Engineer: The target is a bacterial PD(D/E)XK endonuclease domain-containing protein: MHSLNKGKMGELAVQKSLIEQGYNIYAPVVDSDQVDLVVELTSGTMKRVQIKTVTELKRGTSIEVSLTKYKNTNRIDVVAVYFLPKNIIAYYPYDNSHALSLAITTGKNNQTKNRKWFYSYDRFPEFS

The starting binder is a nanobody, numbered sequentially: QVQLVESGGGLVQAGGSLRLSCAVSGRTEGFPAMGWFRQAPGKEREFVAGINYSGYKTYVADSAKGRFTISRDNAKNSVYLQMDSLKPEDTALYYCAAGEAGYGGTYSSPSFYDYWGQGTQVTVSS

Predicted structure:
């Protein structure tokens, strides 16, 4: 896979998934390092999405992304993580962390304990 | 060990309804993919319905669209098939399937699933 196109594949996959979930979505006219997409909730509230494309697992078990450049910026609301090999997406409500680790396999011993399960985030988050 | 146990099958007249259940044991977390397949005597196993982890995304075979609804309850580690407007051609052994969602494939493919139940018989009389 040509590395320059991975980000575009992630954007297209996330757009398709959000449309399938029934959302109105909007893309920035000006390219930003922070916001890749905006999702309109049924309330009319707008949520800012950063998309991360991941092609490899850490130790064969988890998807890892760095979020350091978004920490303390107050610029994003949701991190959408596209895992290209399985064509799956997780939508994580951003909590100002510097990193995110999502498990995609059940651990044997304590691997599932205190782990964020990728598939628990497989739809856009509810904000109430 | 992971086990899938189907229930809710039986004999019903055409136009009737049944609700199939599949209980998953031997695994704490629910499977990313769950599905229902069926096999009538002398026929190949065919896809009926599939569902993703959270349940928002479902797939229903054309032969069952508008009549069958798949759902799941992750707290009970169970998947269900609500079958309405049953027809004699729905008569089959119905299998529950569960998978880790391997690389490639679709919910309608048997290879998408790693575990299978023993099946529950559904018989629809005319």

Where do they meet?

Analyst: The binder's CDR1 lies against target Thr106, Trp117 and Tyr119. CDR2 covers target Glu20, Gln21 and the stretch from Trp117 to Arg123, while CDR3 meets target Pro85 and Lys86. All structures and binding effects here are computed, not measured.

Engineer: I only have budget for predicted gains. Does a binder with Gly30 to Ala, Lys57 to His and Tyr103 to Trp qualify?

Analyst: It doesn't; predicted binding goes down. Gly30 grazes target Trp117, Lys57 forms a salt bridge with target Glu20, and Tyr103 rests on target Pro85 and Lys86. The mutant has no reliable placement. Mostly neutral histidine may forfeit the salt bridge, but no replacement is isolated.

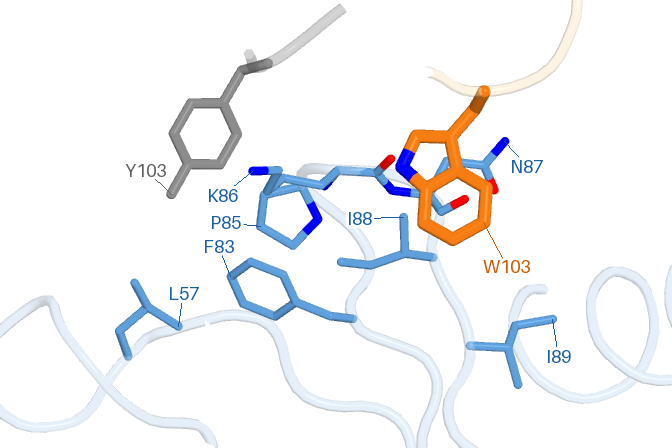
Tyr103 to Trp overlaid on the earlier pose near target Pro85 and Lys86, with the old side chain gray, the new orange and target residues blue. Each close-up shows one of several predicted models, with close polar atoms joined by dashes; some don't hold up in repeat predictions, and the text doesn't count them.

Engineer: Does Ser54 to Thr bind more tightly than the best design so far?

Analyst: No; predicted binding is weaker. Ser54 in CDR2 hydrogen-bonds to target Asp122 through both backbone and side chain. Threonine keeps a hydroxyl, yet the pose becomes uncertain, suggesting little room for its extra methyl.

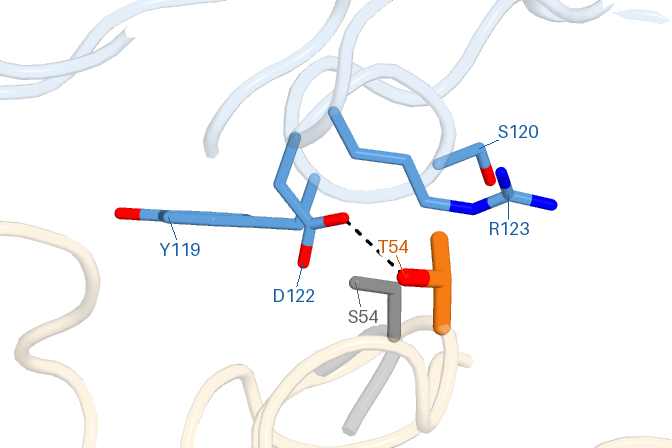
Ser54 to Thr beside target Asp122 and Arg123.

Engineer: Is binding preserved with Tyr53 to Met?

Analyst: No, it's predicted to be reduced. Tyr53 in CDR2 lies against target Trp117, Tyr119 and Ser120. The mutant doesn't dock convincingly, perhaps because a flexible chain cannot match a flat ring on this aromatic patch.

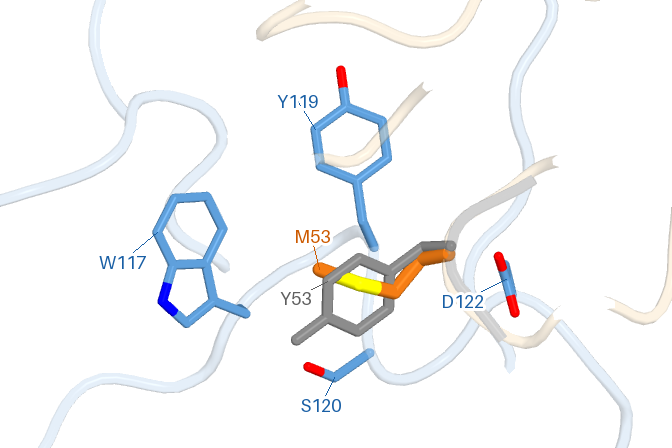
Tyr53 to Met near target Trp117, Tyr119 and Ser120.

Engineer: Is Pro32 to Ser likely to make the binder stickier?

Analyst: No, it's predicted to be less sticky, with no dependable pose. Pro32 leans on target Tyr119, and serine probably gives up both that nonpolar contact and proline's stiffening of CDR1.

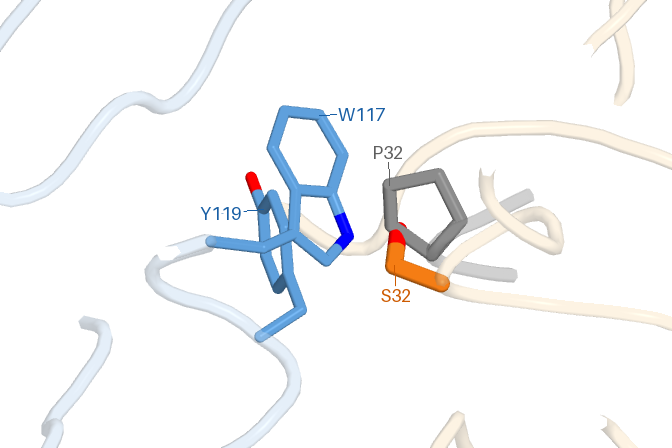
Pro32 to Ser near target Trp117 and Tyr119.

Engineer: Determine whether binding rises after Gly55 to Phe.

Analyst: No, predicted binding falls and the placement becomes unclear. Gly55 has no lasting target contact, so lost contacts don't explain this. The CDR2 turn may need glycine's backbone freedom.

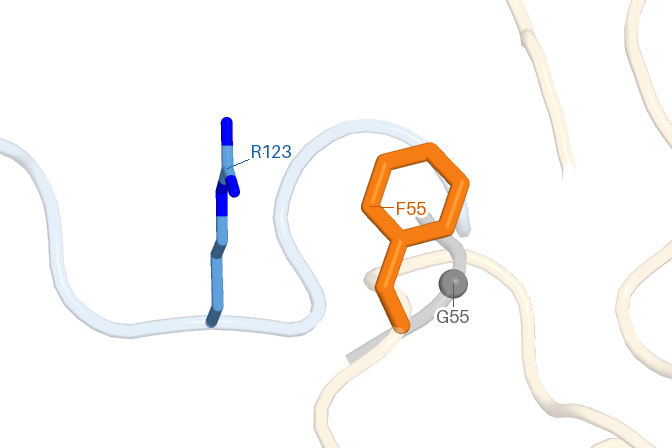
Gly55 to Phe near target Arg123.

Engineer: Does Arg27 to Ser with Asn52 to Arg and Ser54 to Glu earn a place in my budget?

Analyst: It doesn't; computed binding goes down. Arg27 only brushes target Thr106 and Trp117, and Asn52 brushes target Asp122, which Ser54 hydrogen-bonds. No trustworthy pose emerges. Glu54 could repel that aspartate, though any of the replacements may contribute.

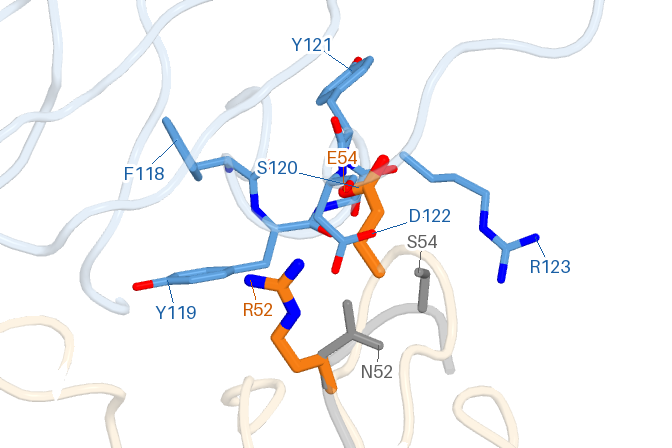
Ser54 to Glu and Asn52 to Arg overlaid on the earlier pose near target Asp122 and Arg123.

Engineer: Does Ser54 to Asn bind more tightly than the best design so far?

Analyst: No; modelled binding is weaker, and the pose is unresolved. Asparagine can donate hydrogen bonds, but like threonine it is larger than serine. The fit against target Asp122 seems to depend on size as well as polarity.

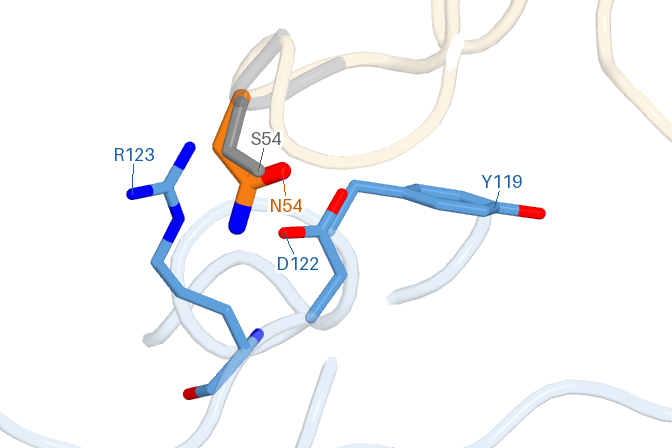
Ser54 to Asn overlaid on the earlier pose beside target Asp122.

Engineer: Is binding preserved with Tyr103 to Asn?

Analyst: Yes, essentially preserved in the prediction. This CDR3 position loses target Pro85, keeps target Lys86 and gains a hydrogen bond to the backbone of target Asn87. The trade appears even, and the starting design stays.

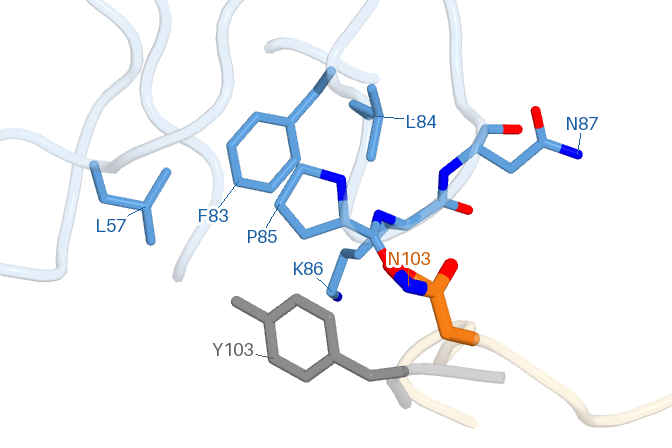
Tyr103 to Asn near target Pro85, Lys86 and Asn87.

Engineer: Is Tyr56 to Trp likely to make it stickier?

Analyst: Yes, it's predicted to be far stickier. Tyr56 in CDR2 sits against target Gln21, Asp122 and Arg123. Tryptophan keeps these, reaches target Glu20, and hydrogen-bonds to Asp122's backbone and side chain. Its broader ring and NH donor probably suit this acidic spot. Although binder Tyr103 slips off target Lys86, this becomes the best design so far.

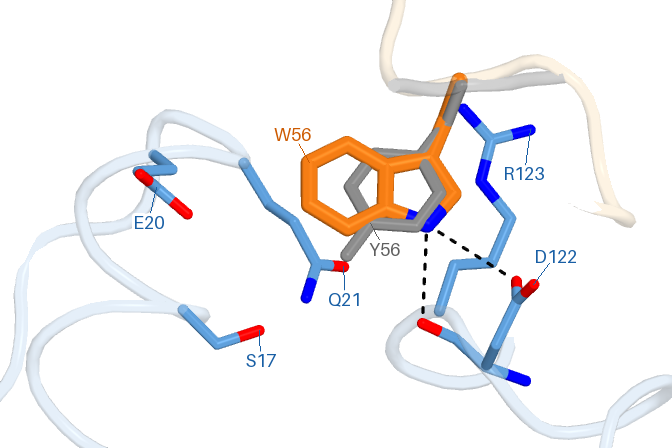
Tyr56 to Trp among target Glu20, Gln21, Asp122 and Arg123.

Engineer: With Trp56 in place, determine whether binding rises after Glu29 to Leu, Gly102 to Asn and Tyr103 to Trp.

Analyst: No, predicted binding stays flat, so none is kept. Leu29 retains target Trp117 but trades a hydrogen bond with target Thr112 for contact with target Thr106. Asn102 loses glycine's faint contacts. Tyr103, which now hydrogen-bonds to target Lys16, Glu20 and Asn87, gives way to a tryptophan on target Pro85 and Lys86. Gains and losses may cancel.

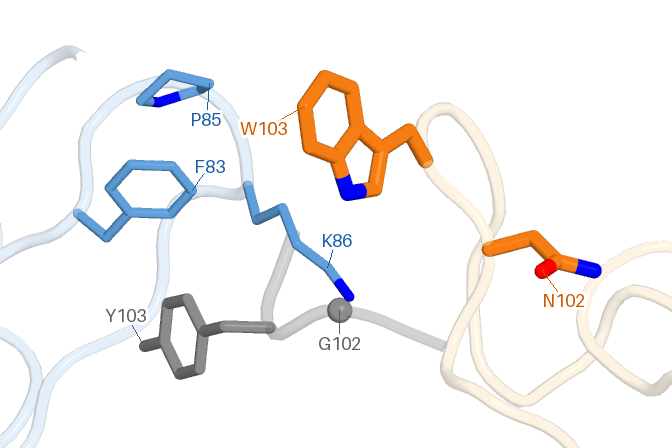
Tyr103 to Trp and Gly102 to Asn near target Phe83, Pro85 and Lys86, with the old binder overlaid on the new pose.

Engineer: Does Thr28 to Arg with Gly30 to Arg and Tyr53 to Phe qualify for my budget?

Analyst: It doesn't; predicted binding drops sharply, leaving no credible pose. Thr28's hydrogen bond to the backbone of target Asn110 is at risk, and Arg30 adds bulk by target Trp117. Phe53 keeps the ring but sheds the hydroxyl. Their effects can't be separated.

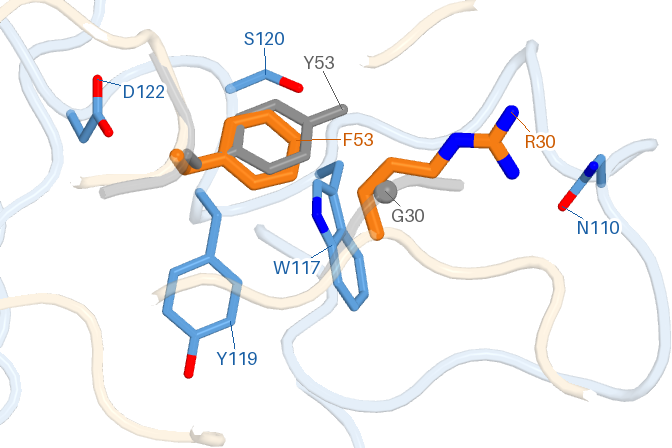
Tyr53 to Phe and Gly30 to Arg near target Asn110, Trp117 and Tyr119.

Engineer: Does Thr28 to Ile with Ser54 to Asn and Tyr103 to Trp bind more tightly than the best design so far?

Analyst: No; predicted binding is much weaker, with no settled placement. Ile28 lacks threonine's hydroxyl near target Asn110, and Trp103 replaces a hydrogen-bonded tyrosine. Asn54, by target Asp122, is a suspect because it is already unfavorable alone.

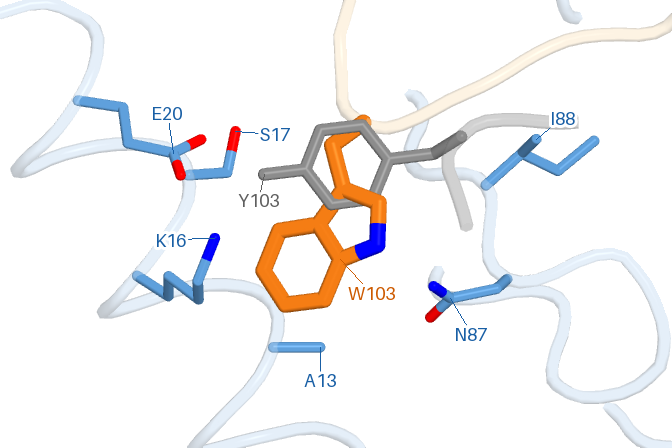
Tyr103 to Trp near target Lys16, Glu20, Asn87 and Ile88.

Engineer: Is binding preserved with Thr28 to His, Glu29 to Phe and Gly30 to Trp?

Analyst: No, it's greatly reduced in the prediction. Trp30 settles against target Trp117, but His28 and Phe29 hold no stable contact, losing the hydrogen bonds to target Asn110 and Thr112. So many adjacent rings may distort CDR1.

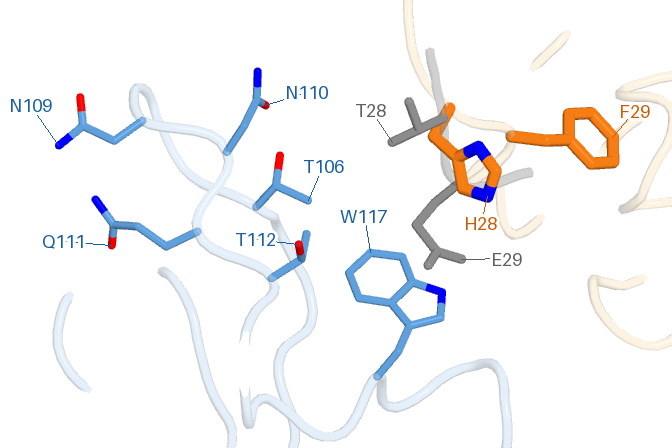
Thr28 to His and Glu29 to Phe near target Asn110, Thr112 and Trp117.

Engineer: Is Tyr53 to Leu likely to make it stickier?

Analyst: No, it's predicted to be far less sticky, with no convincing pose. As with methionine, hydrophobicity alone seems insufficient against target Trp117, Tyr119 and Ser120.

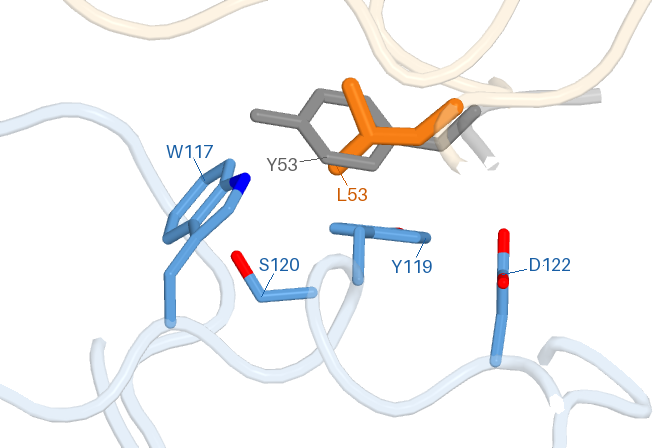
Tyr53 to Leu near target Trp117, Tyr119 and Ser120.

Engineer: Determine whether binding rises after Glu29 to Leu, Ala101 to Gly and Tyr103 to Trp.

Analyst: Yes, predicted binding rises greatly, making this the best design so far. Leu29 keeps target Trp117 while losing Thr112. Where Ala101 only skims target Lys86, Gly101 hydrogen-bonds to it through the backbone. Trp103 leaves tyrosine's polar partners and nestles against target Leu57, Phe83, Pro85, Lys86 and Ile104. Leu29 and Trp103 bring no gain alongside Asn102, so having glycines at both 101 and 102 may let the ring reach this largely hydrophobic patch.

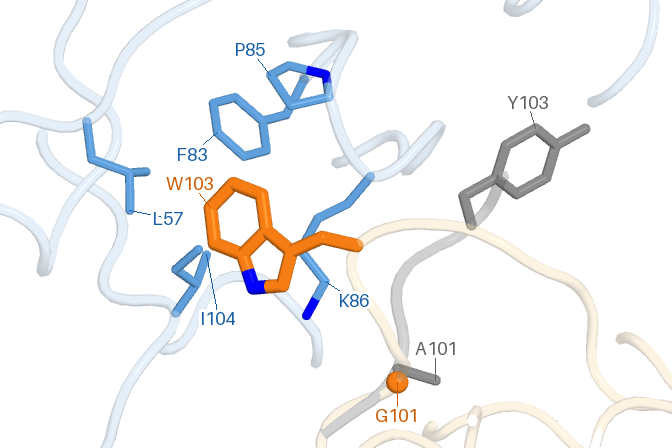
Tyr103 to Trp and Ala101 to Gly near target Leu57, Phe83, Lys86 and Ile104, with the old binder overlaid on the new pose.

Engineer: Does Pro32 to Tyr with Trp56 to Tyr and Trp103 to Tyr qualify for my budget?

Analyst: It doesn't; predicted binding goes down steeply, and the pose is indeterminate. Pro32's fit against target Trp117 and Tyr119 is at stake, as are Trp56's hydrogen bonds to target Asp122 and Trp103's hydrophobic contacts. All may contribute.

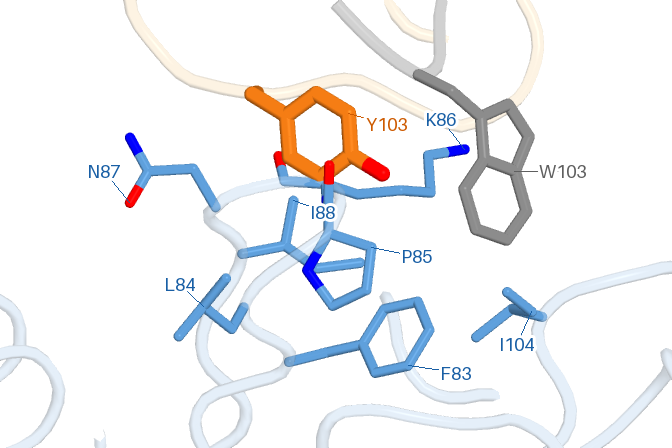
Trp103 to Tyr overlaid on the earlier pose near target Phe83, Pro85 and Ile104.

Engineer: Which design is best overall?

Analyst: The one carrying Glu29 to Leu, Tyr56 to Trp, Ala101 to Gly and Tyr103 to Trp. It has a confident modelled interface and is predicted to bind far better than the start: QVQLVESGGGLVQAGGSLRLSCAVSGRTLGFPAMGWFRQAPGKEREFVAGINYSGWKTYVADSAKGRFTISRDNAKNSVYLQMDSLKPEDTALYYCAAGEGGWGGTYSSPSFYDYWGQGTQVTVSS

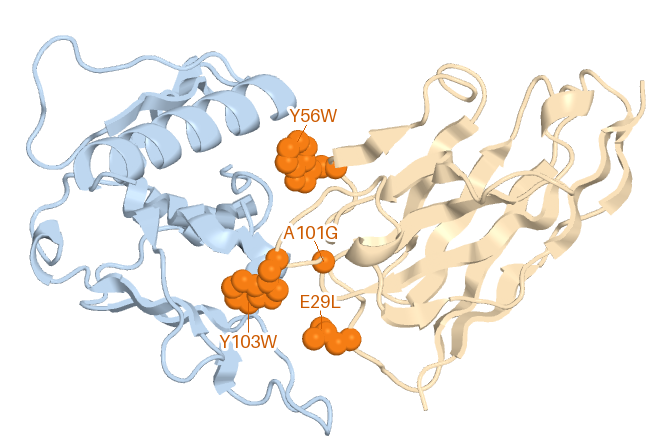
The whole final complex, with the target pale blue, the binder pale orange and side chains that differ from the start as orange spheres.

Engineer: What does this target want from a binder?

Analyst: The predictions favor a CDR2 built around target Asp122, with a small serine at 54 and tryptophan at 56 supplying hydrogen bonds. They favor tyrosine at 53 and proline at 32 against target Trp117 and Tyr119, and glycine at 55. Binder Lys57 pairs with target Glu20, though it is never changed alone.

In CDR3, they favor tryptophan at 103 on the hydrophobic patch around target Phe83, with glycines at 101 and 102 and backbone hydrogen bonds from positions 100 and 101 to target Lys86. That support comes from a combination that includes binder Leu29 on target Trp117.

They disfavor larger residues at 54, nonaromatic replacements at 53, phenylalanine at 55, serine at 32, and clusters of bulky side chains at 28 to 30.